Design review of a minibinder against a Planctomycetota formylmethanofuran dehydrogenase subunit E domain-containing protein

The starting design was a 78-residue minibinder: QDALLLALAFRPELFGLSPEEAMKLIKEYFRKNGFDVDDDDSLTVIMPNYTFRVFPDEDNQIIVTLRFRDDDDDDDDD

Its target had this sequence: MTASLGFLSVRRHPEHGYFGGYLITNHVARPLEFHCTMPVRPSRAQMLLYGPTIDAFVCGEQIAKALVGKAKVKPTVVLTDCPAVLALSSVCTANSAHLQFEPGGETSNFHIPQGSPGELLSLRIEPWHLSILAAQPELETPLTACLSQLGSNFDLTEPFQRVVDALLEAHPIAKAA

Folding the sequences together gives this model.
Amino acid sequence: MTASLGFLSVRRHPEHGYFGGYLITNHVARPLEFHCTMPVRPSRAQMLLYGPTIDAFVCGEQIAKALVGKAKVKPTVVLTDCPAVLALSSVCTANSAHLQFEPGGETSNFHIPQGSPGELLSLRIEPWHLSILAAQPELETPLTACLSQLGSNFDLTEPFQRVVDALLEAHPIAKAA
Amino acid sequence: QDALLLALAFRPELFGLSPEEAMKLIKEYFRKNGFDVDDDDSLTVIMPNYTFRVFPDEDNQIIVTLRFRDDDDDDDDD
Repeated sequence: MTASLGFLSVRRHPEHGYFGGYLITNHVARPLEFHCTMPVRPSRAQMLLYGPTIDAFVCGEQIAKALVGKAKVKPTVVLTDCPAVLALSSVCTANSAHLQFEPGGETSNFHIPQGSPGELLSLRIEPWHLSILAAQPELETPLTACLSQLGSNFDLTEPFQRVVDALLEAHPIAKAA
Repeated sequence: QDALLLALAFRPELFGLSPEEAMKLIKEYFRKNGFDVDDDDSLTVIMPNYTFRVFPDEDNQIIVTLRFRDDDDDDDDD
């Protein structure tokens, strides 16, 4: 039992852009690494040309790619509260899944991007509900193996609150509105 | 102290600069705040419980990393 876990969150501010944070923990939620980007503001041309795919491009292909790429520890699974992060799979190999839960720390000015990364499949790995890309149905096996071995008291949602709190500490402009 | 390191790296004045220009200013900010800064492409600050680093990044301007140490370890960590 030496699994490591990744927790990748992206939040969007309407004026200041996209804020990404990535926490890697061991199997008992002790921190191993934390990674954080400068806020990313897509260009006007990118917003126009990507249209409804802009979130998948920014969150997955730019932010998540960079955060996962900088990590020395390669987590057994990468969980995200932002479905658009799953677009990471087009540019990086990772066992990534969206964890379905009510995220904390969300406001109208600091919210999880809602753009789709593509077609999703729902999974249930008791007590958790997850989504993976439909193009990657093989991920169910490694996700089940990893998450089923965690202690029954491991709260998969709690590390995301640490990421959000760290993002707000790193970027005070996101708090000020 | 941790909030200070993040605040020194993620300054609003960096918006629009190249990754190289941003790193140059970040290193200046850290030097002015008493941190020992070398000439590497990245910035490294050794803290008691973690190593803090700032890297230039083509797509995201910069990336900050923290790598945590075990409390039981002595000084043989990198």

The binder's third strand paired with a target strand through backbone hydrogen bonds from Ile62, Val64, Leu66 and Phe68 to target Met38, Cys36, Phe34 and Leu32, respectively. Its first helix lay alongside, setting Phe10 between that target strand and target Ala170 and His171. All structures and binding effects here were computed, and none is an experimental finding. Each candidate was built on the best design so far, and only improvements were carried forward.

1. Asn60Glu/Phe68Met was predicted to bind far more weakly than the starting design. Asn60 had touched target Thr37 and Val40 and hydrogen-bonded to the backbone of target Gln62, whereas glutamate found no lasting contact. Met68 kept the backbone bond but lost the ring's contacts with target Pro31 and Glu33. Either loss could have loosened the strand.

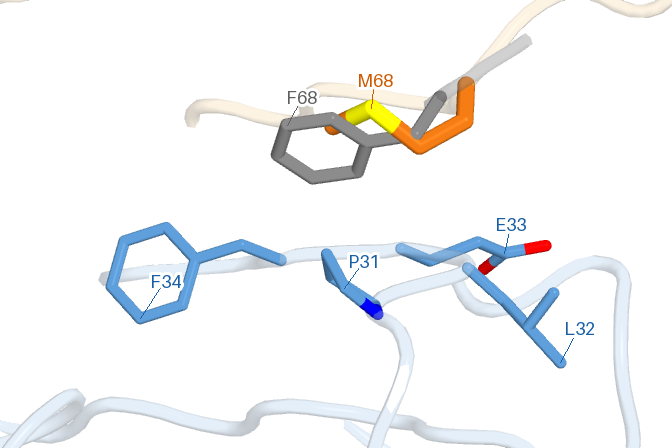
Phe68Met beside target Pro31 to Phe34, with the old side chain gray, the new one orange and target residues blue. In every panel, a dashed line is a polar contact in that particular model; the text follows the consensus of the predictions, so the two can differ.

2. Phe10Thr/Arg11Tyr/Thr65Ile showed greatly reduced predicted binding. The binder could not be placed reliably, so its new contacts were unknown. Small, polar threonine probably could not replace Phe10 against target Cys36, Thr37, Met38, Ala170 and His171, although the other mutations may have contributed.

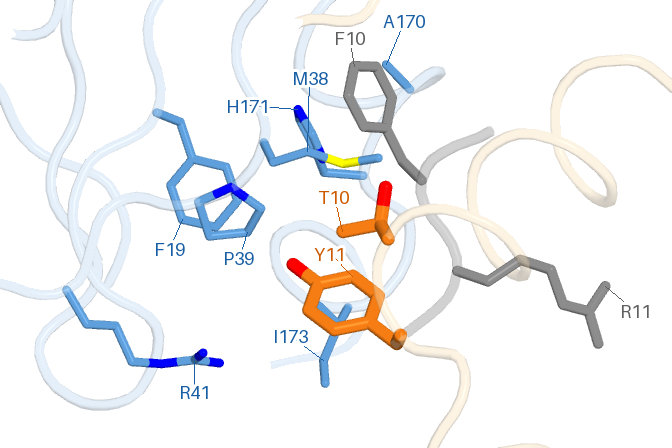
Phe10Thr and Arg11Tyr near target Met38, Ala170 and His171.

3. With Arg11Asn/Ile63Phe/Arg67Gln, modelled binding worsened. On the strand, Phe63 added target Thr37, and Gln67 lay against target Glu33, removing a positive charge from beside target Lys72. Asn11 gave up only a glancing contact with target Met38. These mostly favorable-looking changes did not explain the decline.

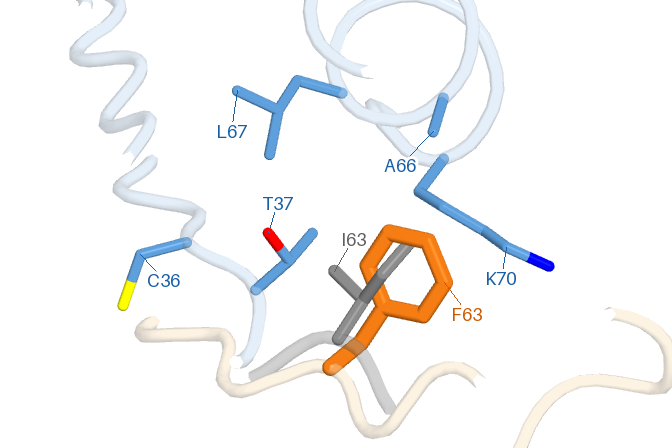
Ile63Phe among target Thr37, Ala66, Leu67 and Lys70.

4. Phe15Tyr/Asp72Gly outperformed the best design so far in the predictions and was carried forward. In the loop after the first helix, Phe15 had rested on target Arg41. Tyrosine instead lay against target Met38, Pro39 and Ile173 and hydrogen-bonded to target His171. Binder position 72 made no lasting contact either way, so the likelier cause was tyrosine, whose ring and hydroxyl suit a nonpolar patch bordered by histidine.

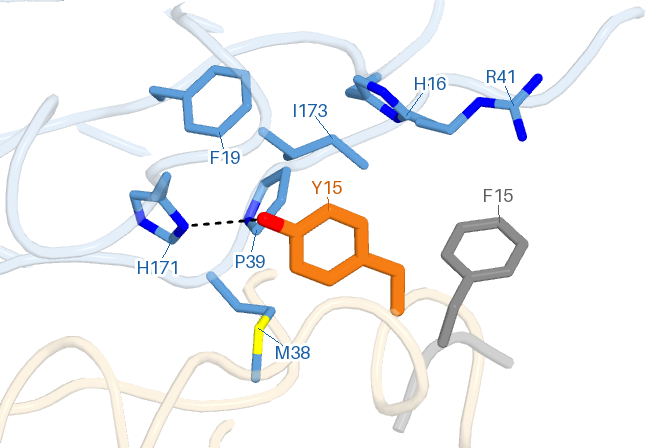
Phe15Tyr with target Met38, Pro39, Arg41, His171 and Ile173.

5. The predicted affinity of Ile62Val/Ile63Val came out even with the best design so far. Val62 preserved the backbone bond and packing with target Met38, while Val63 lost target Ala66 but still reached target Lys70. Both strand positions apparently tolerated a smaller branched side chain.

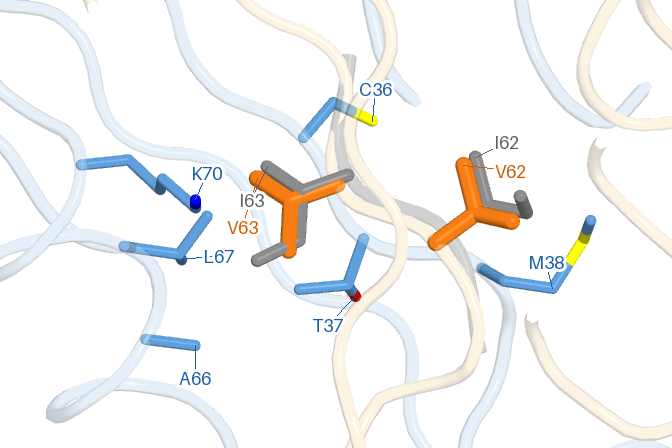
Ile62Val and Ile63Val near target Met38, Ala66 and Lys70.

6. For Leu8Phe/Phe55His/Val64Ile, computed binding was weaker than that of the best design so far. Helix position 8 stayed off the target, His55 on the second strand still met target Lys70, and Ile64 added packing against target Cys36. Binder Asn60 and Gln61 lost target Thr37 and Met38, respectively, which may have mattered, but no single mutation could be blamed.

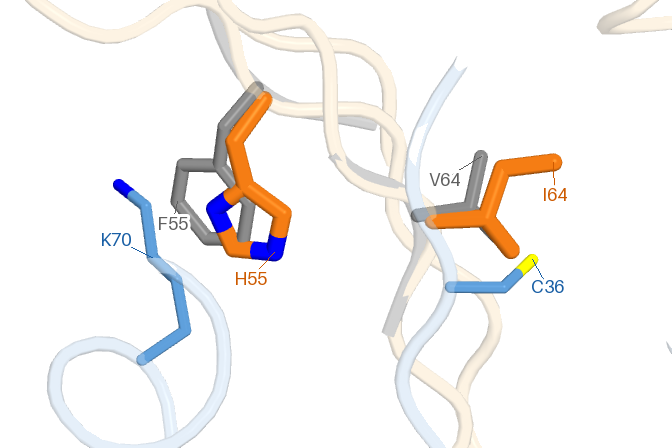
Val64Ile and Phe55His with target Cys36 and Lys70.

7. Leu8Phe/Arg11Leu/Ala22Ile showed sharply reduced predicted binding. Phe8 reached target Glu169 and Ala170, and Leu11 reached target Met38 and Ala170, but the binder shifted and its Leu6 and Phe10 lost contacts. Ile22, in the second helix, only grazed target Met38. Its added bulk may have disturbed how the helices sat.

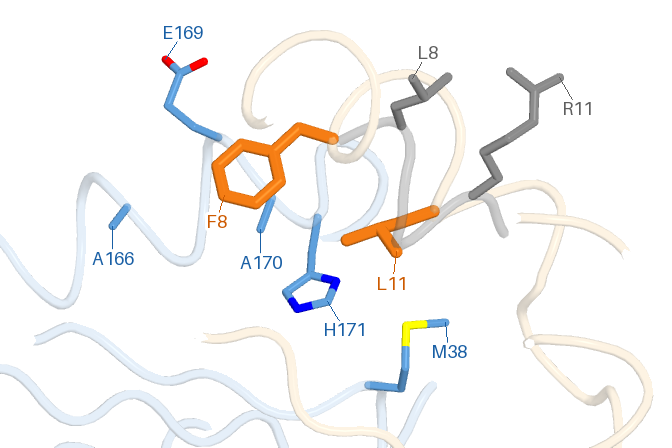
Leu8Phe and Arg11Leu near target Met38, Glu169 and Ala170.

8. With Leu6Gly/Ala7Glu/Leu66Met, modelled binding declined. Gly6 lost most of leucine's contact with target Ala170, and Glu7 lost alanine's light touch there, while Met66 preserved the interactions with target Phe34. The helix was the likelier source of the decline, since glycine removes nonpolar surface and tends to destabilize helices.

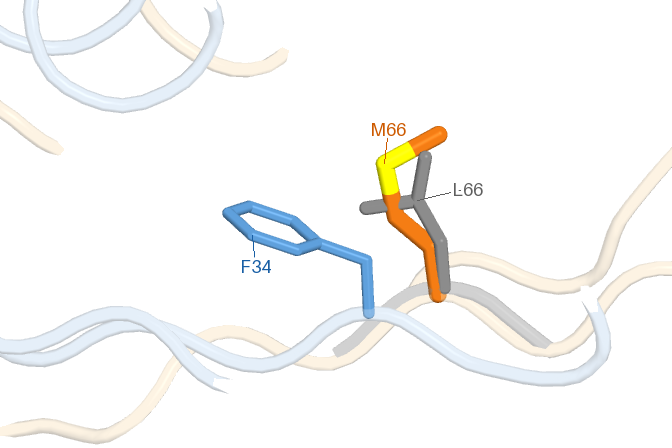
Leu66Met beside target Phe34.

9. Leu8Phe/Arg11Leu/Leu66Ile was predicted to outperform the best design so far and was carried forward. From positions that had lacked lasting contacts, Phe8 covered target Cys36, Glu169 and Ala170, and Leu11 covered target Met38, Ala170 and His171. They appeared to take over this largely nonpolar patch from binder Leu6 and Phe10. Ile66 kept only the backbone bond to target Phe34. Candidate 7 shared both first-helix mutations, so the difference lay in retaining Ala22, adding Ile66, or both.

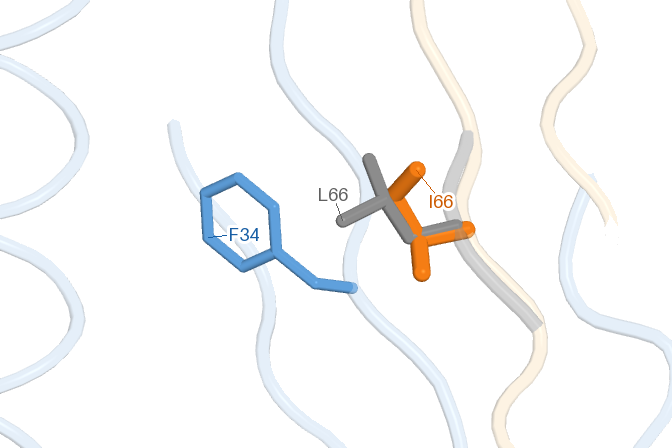
Leu66Ile beside target Phe34.

10. The computed affinity of Asp59Gln/Asp75Glu was about level with the best design so far. Loop residue 59 still touched and hydrogen-bonded to target Gln62, now through a backbone bond, suggesting that its charge was dispensable. Tail position 75 stayed off the target.

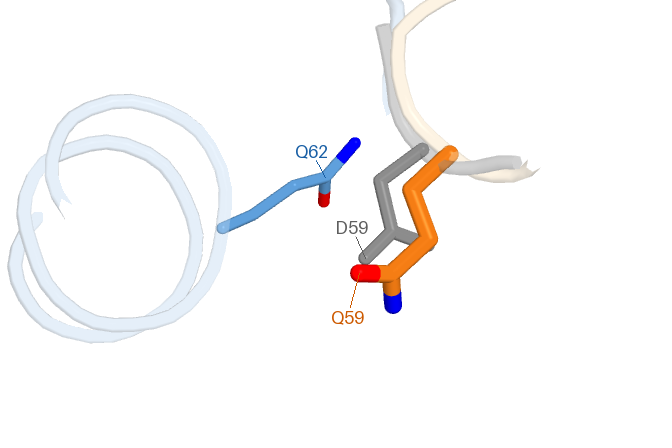
Asp59Gln beside target Gln62.

11. Gln61Asn/Val64Leu/Arg67Ile was expected to bind much more weakly than the best design so far. Asn61 gained a hydrogen bond to the backbone of target Met38, Leu64 kept its strand pairing, and Ile67 retained target Glu33 while leaving target Lys72. The cost may have arisen elsewhere, as binder Leu11 lost target Met38 and His171, and binder Asp59 lost packing against target Gln62.

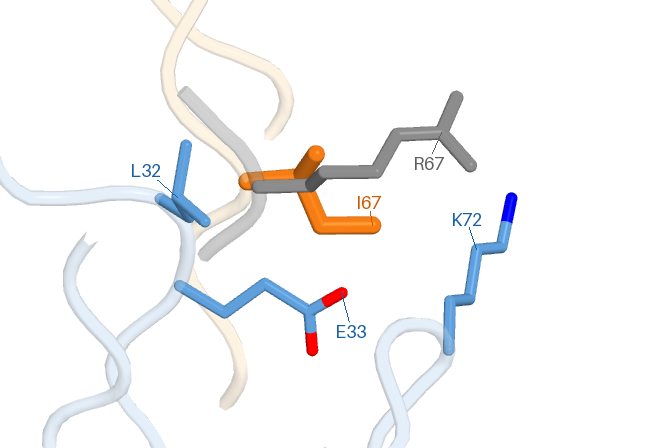
Arg67Ile with target Leu32, Glu33 and Lys72.

12. Leu5Phe/Ile63Asn/Val64Ala showed much poorer modelled binding. Ile63 had nestled among target Thr37, Ala66, Leu67 and Lys70, a surface that polar asparagine only brushed. Ala64 kept its backbone bond, though alanine favors strands less than valine does. Helix residue Phe5 gained target Glu169 and Ala170, but the binder moved and its Phe8, Leu11 and Tyr15 each lost a contact. Any of the three mutations could have contributed.

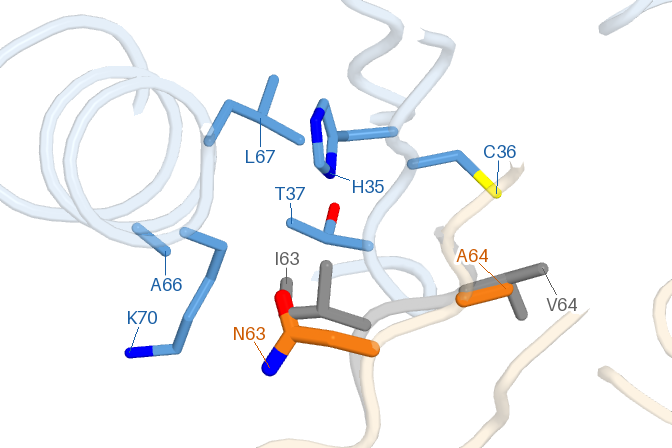
Ile63Asn and Val64Ala near target Cys36, Thr37, Ala66 and Lys70.

13. With Asp59Asn/Val64Ile/Asp71Pro, predicted binding held. Asn59 touched target Gln62 without the former hydrogen bond, and Pro71 gave up a faint contact with target Arg30. Ile64 added packing against target Cys36, while binder Leu11 and Tyr15 lost packing against target His171. Gains and losses may have cancelled.

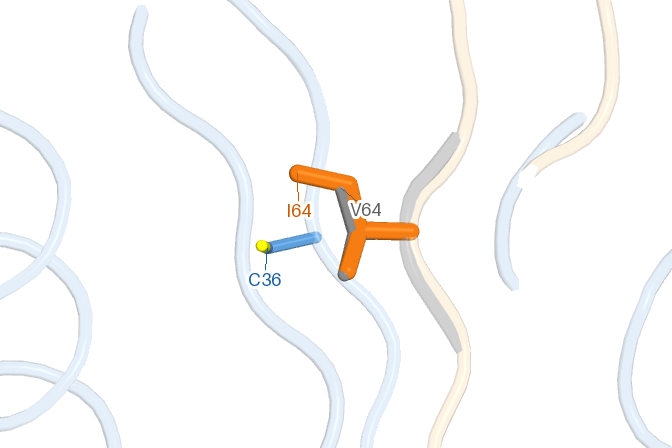
Val64Ile beside target Cys36.

14. Val64Ile/Asp73Glu roughly matched the best design so far in the predictions. Ile64 again packed against target Cys36, with packing lost elsewhere at target His171 and Met38. Tail position 73 had no lasting contact, making this the clearest sign that an extra carbon at binder position 64 offered no net benefit.

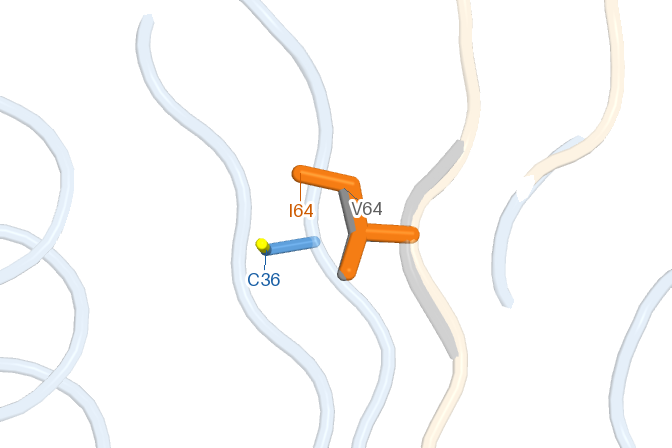
Val64Ile with target Cys36.

15. The predicted affinity of Asn60Asp/Thr65Ser/Phe68Tyr came out behind the best design so far. Asp60 lost asparagine's contacts, as glutamate had, and Tyr68 lost target Glu33, although Ser65 gained a hydrogen bond to target His35. As in candidate 1, binder positions 60 and 68 changed together, so their effects could not be separated.

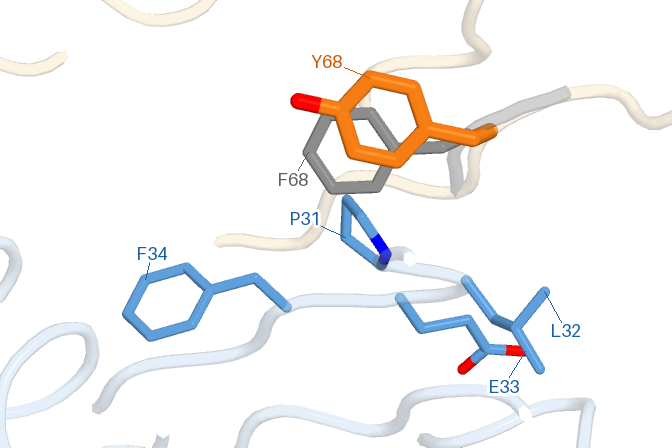
Phe68Tyr beside target Pro31 to Phe34.

16. For Ile63Val/Thr65Ser, computed binding was on par with the best design so far. Val63 retained only target Lys70, while Ser65 again hydrogen-bonded to target His35, perhaps compensating. This made serine a less likely cause of the previous decline.

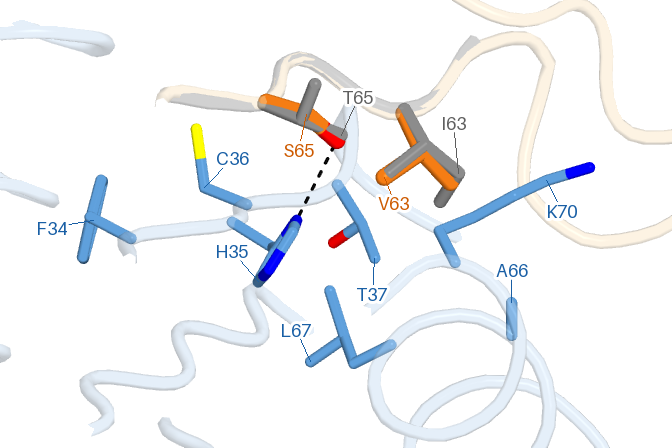
Ile63Val and Thr65Ser near target His35, Ala66, Leu67 and Lys70.

17. Pro12Thr/Asn60Leu/Asp71Ile showed essentially unchanged predicted binding. Leu60 lost the hydrogen bond to target Gln62 but lay against target Val40 and Ala66, suggesting that nonpolar packing could stand in for it. Binder positions 12 and 71 had little contact before or after. A new salt bridge from binder Asp78 to target Lys72 may also have offset losses.

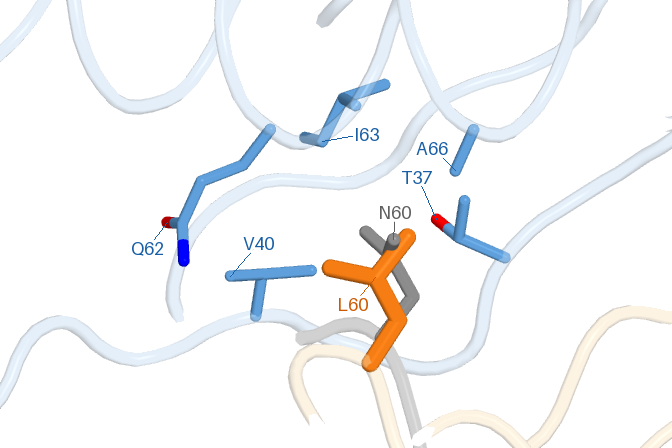
Asn60Leu among target Thr37, Val40, Gln62 and Ala66.

18. With Leu11Phe/Asn60Gly/Ile63Val, modelled binding worsened greatly. Phe11 met the same target residues as leucine, Gly60 lost all of asparagine's contacts, and Val63 kept only target Lys70. Since Val63 had been tolerated twice, suspicion fell on the missing side chain at position 60, though a bulkier residue 11 or the combined losses could also have mattered.

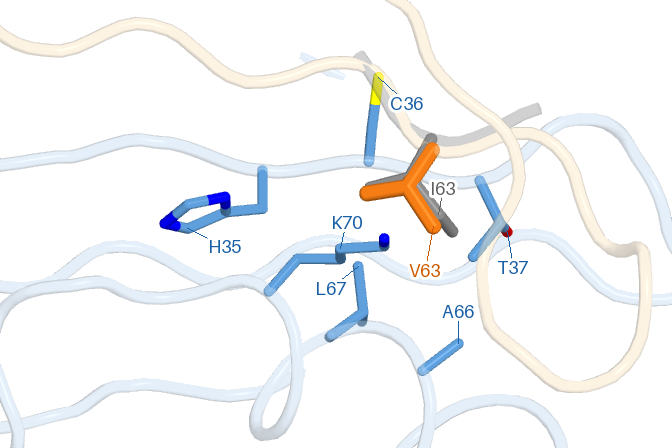
Ile63Val near target Thr37, Ala66, Leu67 and Lys70.

The best design overall was candidate 9, which carried Leu8Phe/Arg11Leu/Phe15Tyr/Leu66Ile/Asp72Gly. It had a confidently modelled interface and was predicted to bind better than the start.

Its sequence was: QDALLLAFAFLPELYGLSPEEAMKLIKEYFRKNGFDVDDDDSLTVIMPNYTFRVFPDEDNQIIVTIRFRDDGDDDDDD

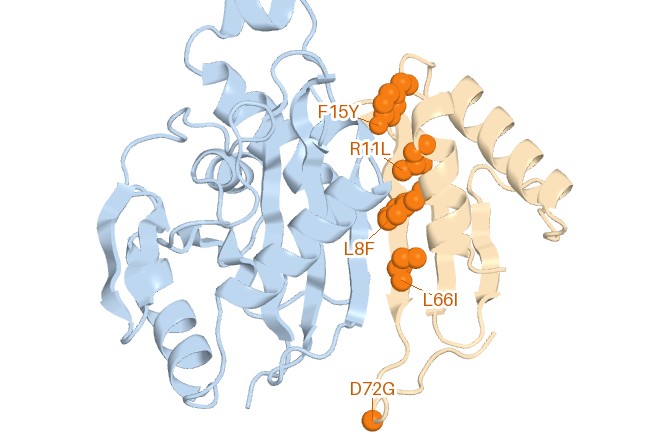
The final complex, with the target pale blue, the binder pale orange and side chains that differ from the start as orange spheres.

The predictions favored a binder that paired a strand with target Leu32, Phe34 and Cys36 and covered the neighboring patch around target Met38, Ala170 and His171. That cover came from nonpolar Phe8 and Leu11 on the helix, with Tyr15 supplying both a ring and a hydrogen bond. The helix pair depended on context, faring well with binder Ala22 and Ile66 and poorly with Ile22 and Leu66.

Along the binder's strand, the predictions favored an uncharged side chain able to reach target Val40 at position 60 (asparagine or leucine), isoleucine or valine at 62 through 64, threonine or serine at 65, and phenylalanine at 68. Changes in the acidic tail appeared to matter little. The choices to avoid, all inferred from combined mutations, were an acidic residue or glycine at 60, asparagine at 63, and stripping nonpolar side chains from the first helix. Added contacts were no guarantee of a predicted gain, especially when the helix lost part of its hold on the target.